# Editing a nanobody against a Prevotella TerB family protein

The target is a TerB family tellurite resistance protein from unclassified Prevotella.

Target sequence: MEKIISTVKLMAKTGLFFANCDGNFDKREHDFIEGFLSGIQSVGDIDDELKNDVLDTLNHKYTLDGIVEETQQLIDGFNEDERKAILVTISQFVLKVLSKDKRVDSLERANYEQWKERMGIA

Starting nanobody, numbered sequentially along the chain: QVQLQESGGGLVAAGGSLRLSCAASGNTNLILTLGWYRQAPGKERELVASITVTGKLRYADSVKGRFTISRDNAKNTVYLAMASLKPEDTAVYYCAALALFGFVKGTSNILGTYYWGQGTQVTVSS

Structure prediction before any mutation:
């Protein structure tokens, strides 16, 4: 139960990090993440506290090192098969966020590939 | 992967009761919602009831007050208690899980992938 909520939170935060890492706001990417959170709220009974917590990341400098550390803390509670599934899931979600910008910024792609390398995702 | 196994279907007289069970196995830590759908011959599959990871319940209007969904946290099992059954409830009942694996849909509401059981027949005689 707690693990899935923490995973959803990290997916959204990671997506927001990559959407904002070049300093440019992209409404399509943010709308996609907000739509995801609203959908989870609808079907998962996740309250406004989670949604607001994620949206607060828009007001912080969030670093690649910070995302990697938070991800490692999340997966410490899972077995190896679950860790792989979670990392692939986060990776696929981030790709969908980035795809909302029809032409993906090469810096965003480079940061995404660096994140994958640091997380051990092929 | 999530595997779902239904049980508890059968033949029952109108006004009777049945209890369906669905056991989930596999990567169950990523399940957001467990629920029941049904499909009568020649009709589309429809939601009957669902329960979220935090315990929120949803029911189709046609079954409110007669059906109760519940979950056994220790067993990863969801139940559908069906009371005051009507001939219109006759259908194949499917257990379904929405899990965060494999975002296959490109819509604004990307909630993951549905996994389905094989179904269990419920027949309500007049």

Every structure and outcome here comes from computation, with nothing measured at the bench.

Step 1. The edit p.Leu111Val in CDR3 leaves predicted binding essentially unchanged, so the starting nanobody remains the parent sequence. Leucine rests against target Gly39, Ile40 and Val43, while the shorter valine makes no lasting contact. New contacts elsewhere, including binder Leu98 against target Val43, may make up the difference.

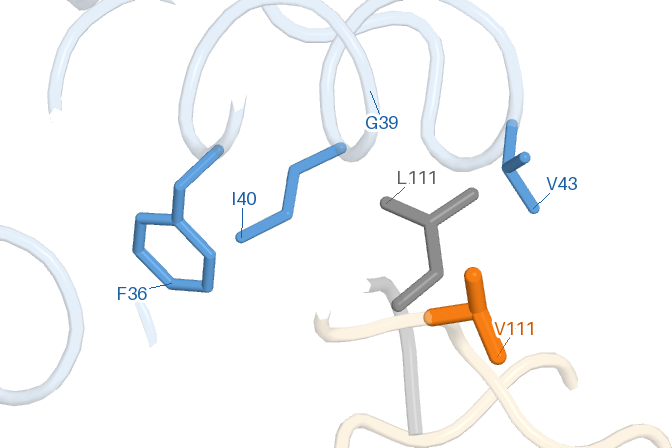
The edit p.Leu111Val, with the old side chain in gray, the new one in orange, and target Phe36, Gly39, Ile40 and Val43 in blue. The close-ups each come from a single predicted structure, whose polar contacts are dashed; only those that persist from model to model count as bonds in the text.

Step 2. In CDR1, p.Leu30Glu is predicted to be deleterious and is dropped. The leucine lies against target Ile4 and Ile86, two hydrophobic helix residues. Glutamate cannot be placed reliably, so its contacts are unknown, but a charged group is plausibly a poor match for this nonpolar surface.

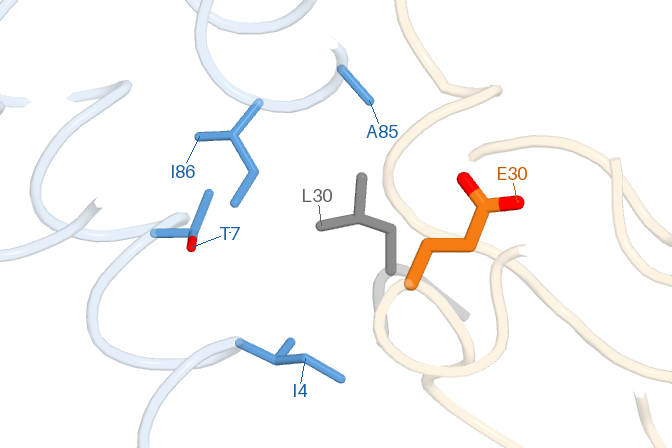
The edit p.Leu30Glu with target Ile4, Thr7, Ala85 and Ile86.

Step 3. Next door, p.Asn29Ser is predicted to stabilize the complex and joins the parent sequence. Like asparagine, serine touches target Phe78 and hydrogen bonds to target Glu82, but it adds a backbone hydrogen bond to that glutamate. Binder Asn27 and Leu30 also gain contacts with this patch, although binder Leu100 leaves target Ile4. The smaller polar side chain may let CDR1 settle closer.

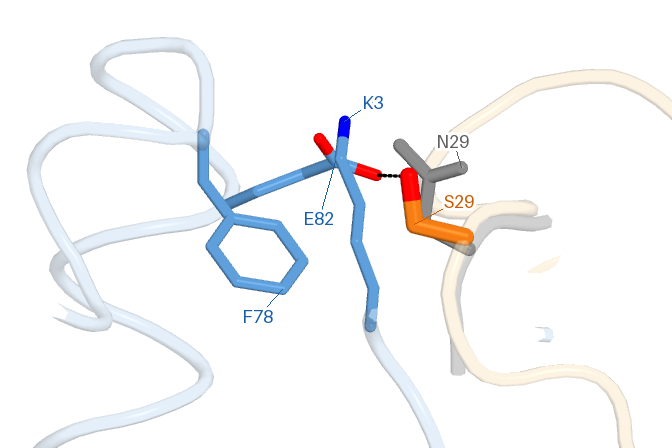
The edit p.Asn29Ser with target Lys3, Phe78 and Glu82.

Step 4. With p.Val53Phe in CDR2, the nanobody outperforms the parent sequence in silico by a wide margin, and the edit is kept. Valine reaches only target Met1 and Ile4. Phenylalanine retains both and extends to target Ile5, Ile40, Val43, Gly44 and Ile46. The large ring appears to fill a hydrophobic hollow between the target's N-terminal helix and the helix carrying Ile40, burying surface that valine cannot cover.

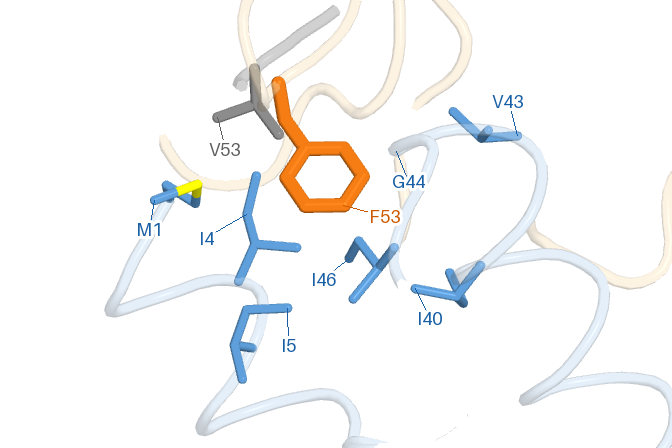
The edit p.Val53Phe with target Met1, Ile4, Ile5, Ile40, Val43, Gly44 and Ile46.

Step 5. The neighboring CDR2 edit p.Thr54Gln is predicted to be neutral and is not adopted. Threonine contacts target Met1, Gly44 and Ile46 and hydrogen bonds to the Gly44 backbone. Glutamine only leans on Gly44. That loss may be offset by binder Leu30 meeting target Ile86 and binder Phe103 meeting target Phe36 and Gln92.

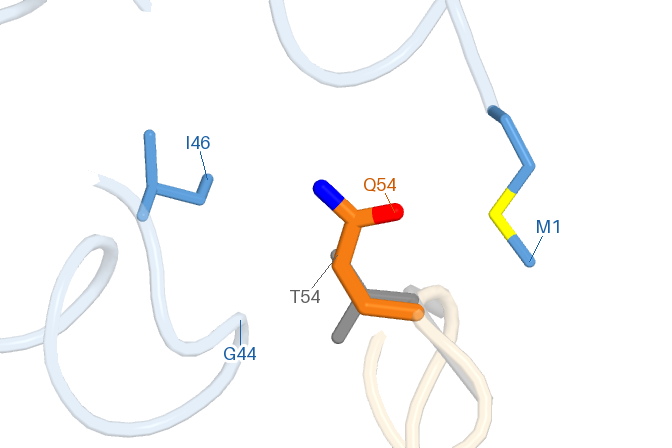
The edit p.Thr54Gln with target Met1, Gly44 and Ile46.

Step 6. Together, p.Ile31Phe and p.Leu32Phe in CDR1 reduce predicted binding, and neither is kept. Binder position 31 only grazes target Ile4 with either side chain. At position 32, the ring preserves leucine's contacts with target Ile4 and Ile40 and adds Val8. These contacts do not explain the decline, and neither edit can be blamed alone.

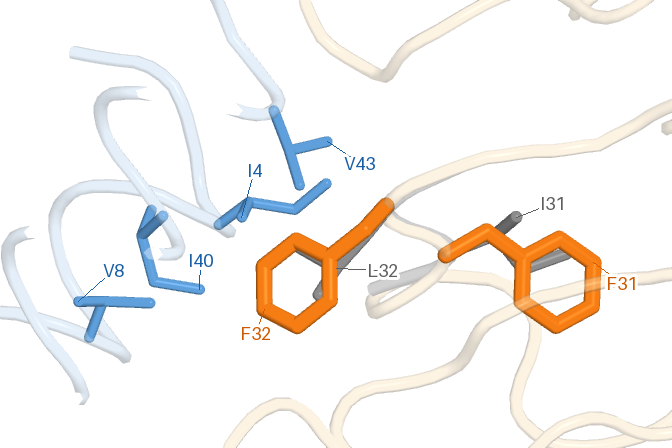
The edits p.Ile31Phe and p.Leu32Phe with target Ile4, Val8, Ile40 and Val43.

Step 7. Back in CDR2, p.Thr54Tyr underperforms in silico, so threonine stays. Tyrosine still touches target Met1, Gly44 and Ile46 and adds Asp45, but it gives up the hydrogen bond to the Gly44 backbone. Nearby, binder Phe53 loses target Ile46 and binder Lys56 loses target Asp45. Glutamine lacks the same hydrogen bond at no clear cost, so the likelier problem is a rigid ring disturbing its neighbors.

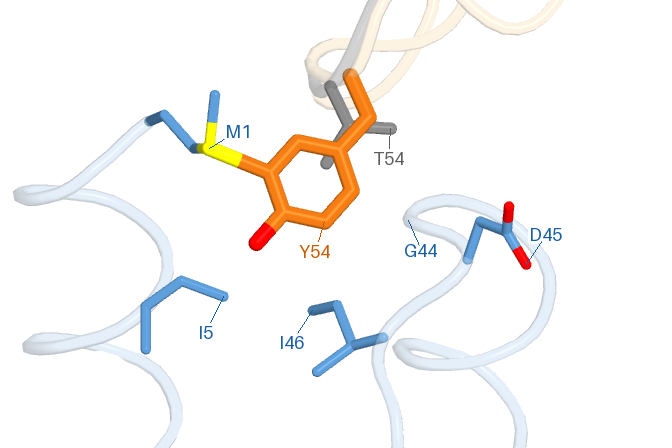
The edit p.Thr54Tyr with target Met1, Ile5, Gly44, Asp45 and Ile46.

Step 8. The CDR1 edit p.Leu30Arg is predicted to destabilize the complex and is discarded. In the parent sequence, leucine sits against target Ile4, Thr7 and Phe78, whereas arginine meets target Thr89 instead. Binder Ser29 also loses its contact with target Phe78 and a hydrogen bond to Glu82. Both charges have now fared poorly at position 30, which suggests that the site prefers a nonpolar side chain.

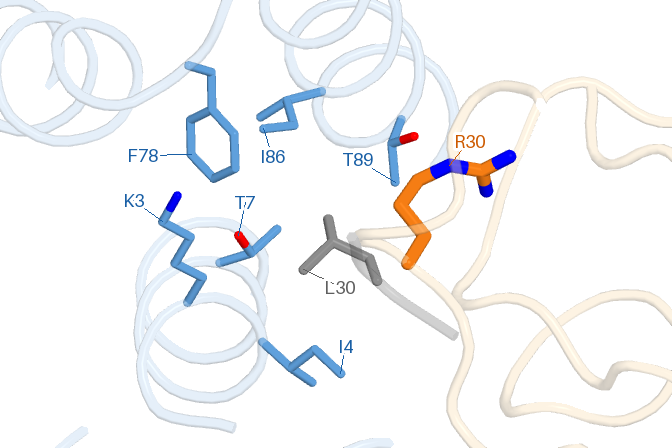
The edit p.Leu30Arg with target Lys3, Ile4, Thr7, Phe78, Ile86 and Thr89.

Step 9. Pairing p.Leu30Val in CDR1 with p.Phe103Gly in CDR3 is predicted to be deleterious, and the parent sequence stands. Valine abandons target Ile4, Thr7 and Phe78 and only brushes Ile86 and Thr89. Binder Phe103 has no persistent contact to lose, and glycine merely skims target Gln92. Valine may be too short, or glycine may loosen CDR3, where binder Phe101 changes partners. This step cannot separate the two.

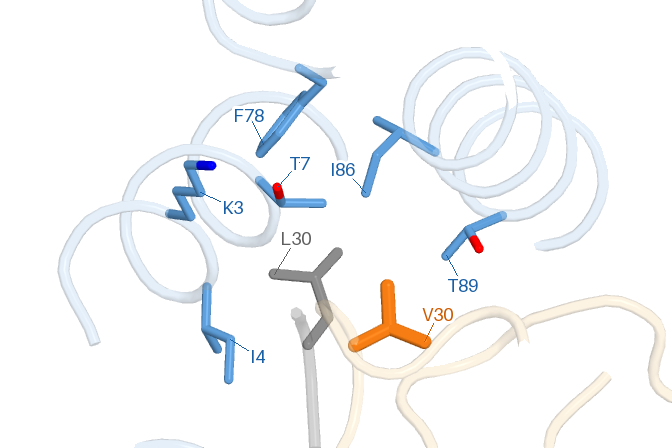
The edit p.Leu30Val with target Lys3, Ile4, Thr7, Phe78, Ile86 and Thr89.

Step 10. With p.Thr52Ala in CDR2 and p.Val104Leu in CDR3, predicted binding is improved, and both enter the parent sequence. Alanine keeps threonine's contact with target Val43. Leucine rests on target Gln92, where valine had only a glancing contact with target Lys96. Binder Arg58 also gains hydrogen bonds to the backbone of target Ser42 and Val43. Alanine may make room for that arginine, and leucine offers more reach, but neither edit is tested alone.

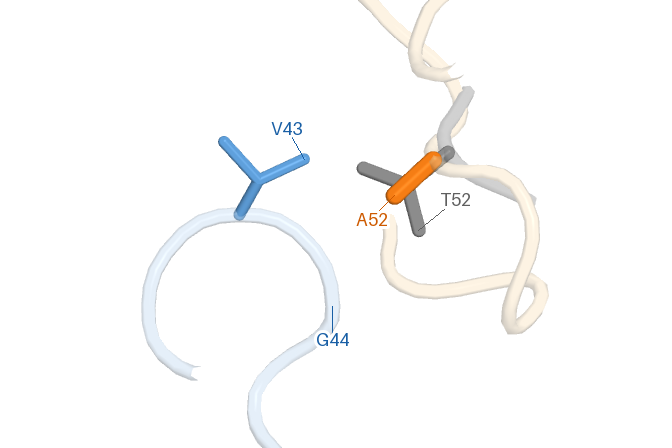
The edit p.Thr52Ala with target Val43 and Gly44.

Step 11. A variant carrying p.Thr54Tyr in CDR2 and p.Asn109Asp in CDR3 underperforms in silico and is set aside. Tyrosine trades target Met1 and Gly44, including the backbone hydrogen bond, for Ile5 and Leu50. Aspartate loses asparagine's faint contact with target Lys96. Binder Phe53 also leaves target Met1, and binder Arg58 loses its bond to target Val43. The echo of step 7 points to tyrosine, though aspartate may contribute.

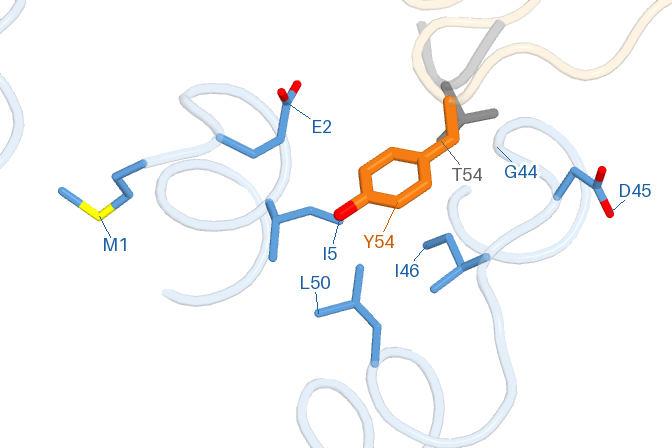
The edit p.Thr54Tyr with target residues including Met1, Ile5, Gly44 and Leu50.

Step 12. The CDR3 edits p.Leu100Met and p.Phe103Leu are predicted to be neutral as a pair and are not carried forward. Binder position 100 moves from target Met11 and Phe36 to Thr7 and Val8, while position 103 stays at the fringe of target Thr89. Exchanging one largely nonpolar patch for another seems to be an even trade.

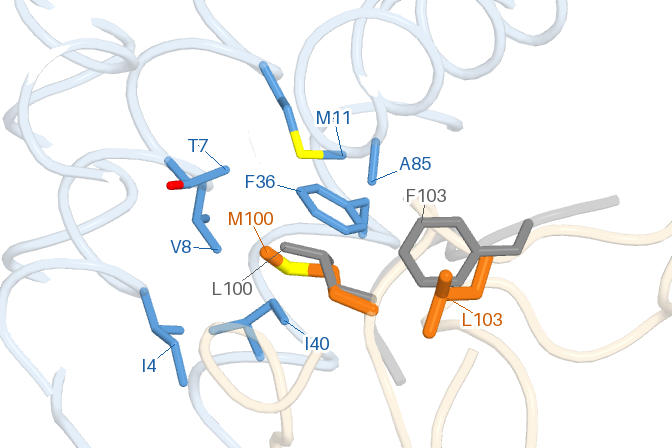
The edits p.Leu100Met and p.Phe103Leu with target residues including Thr7, Val8, Met11 and Phe36.

Step 13. The CDR2 edit p.Phe53Val sharply reduces predicted binding, so phenylalanine stays. Valine holds on to target Met1 and Ile4 but cannot reach Ile5, Ile40, Val43 or Gly44. Binder Ala52 also loses target Val43, and the salt bridge from binder Lys56 to target Asp45 disappears. This mirrors step 4 in a different background and supports the ring's role as an anchor.

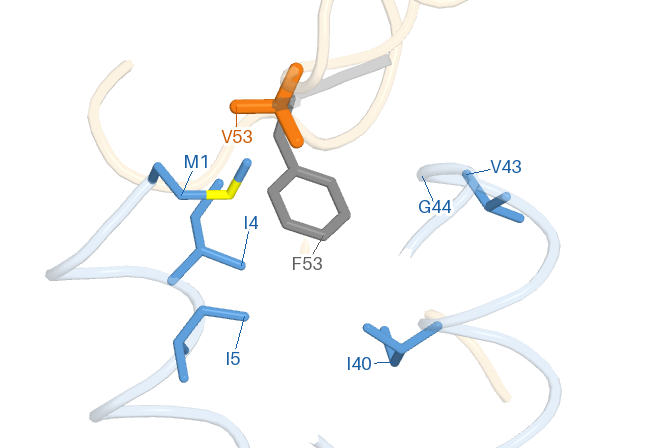
The edit p.Phe53Val with target Met1, Ile4, Ile5, Ile40, Val43 and Gly44.

Step 14. After p.Asn109Gln in CDR3, predicted binding is about the same, and the parent sequence is retained. A marginal contact with target Lys96 becomes a backbone hydrogen bond. Meanwhile, binder Leu104 leaves target Gln92 and binder Ile110 leaves target Phe32 and Gly35, so polar gains may be canceled by lost packing.

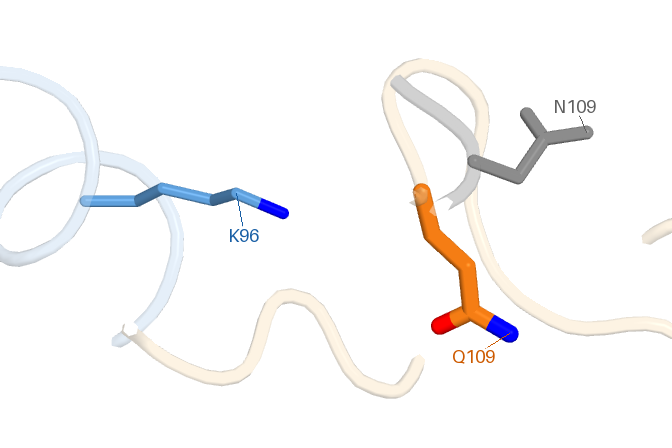
The edit p.Asn109Gln with target Lys96.

Step 15. Also in CDR3, p.Ile110Leu is predicted to be neutral and is not taken up. Both isomers cover target Phe32, Gly35 and Phe36. This helix face appears to accept either branching pattern in a hydrophobic side chain of this size.

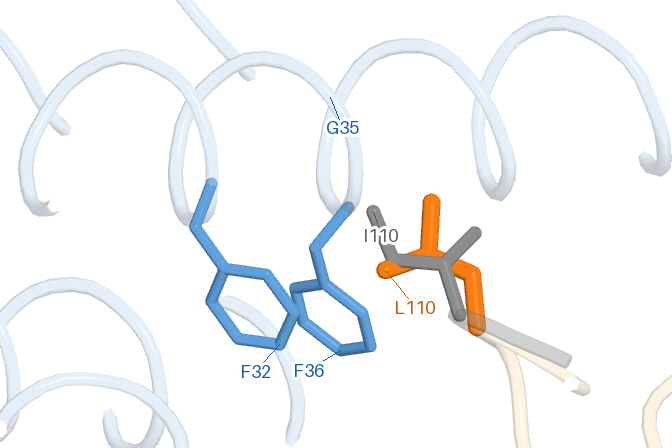
The edit p.Ile110Leu with target Phe32, Gly35 and Phe36.

The best design overall comes from step 10 and carries p.Asn29Ser, p.Thr52Ala, p.Val53Phe and p.Val104Leu. It far outperforms the starting nanobody in silico, and its interface is predicted with confidence.

Final nanobody: QVQLQESGGGLVAAGGSLRLSCAASGNTSLILTLGWYRQAPGKERELVASIAFTGKLRYADSVKGRFTISRDNAKNTVYLAMASLKPEDTAVYYCAALALFGFLKGTSNILGTYYWGQGTQVTVSS

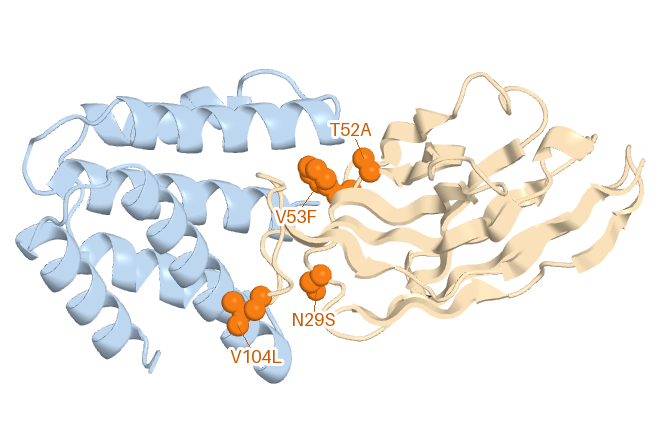
The whole final complex, with the target in pale blue, the binder in pale orange and the side chains that differ from the start as orange spheres.

Against this target, the predictions most strongly favor a large hydrophobic side chain at binder position 53, where phenylalanine spans target Met1, Ile4, Ile5, Ile40, Val43 and Gly44. Polar contacts surround it: binder Thr54 and Arg58 hydrogen bond to the target backbone from Ser42 to Gly44, and binder Lys56 pairs with target Asp45. In CDR1, the predictions favor a small polar serine at 29, facing target Phe78 and Glu82, and a nonpolar leucine at 30. Binder Ala52 and Leu104 are favored as a pair.

CDR3 covers the surface around target Phe36 with hydrophobic residues at binder positions 100, 110 and 111, and it tolerates the conservative swaps tried there. The predictions argue against a charge at binder position 30, valine at 53 and tyrosine at 54. They also disfavor phenylalanines at both 31 and 32, and valine at 30 combined with glycine at 103.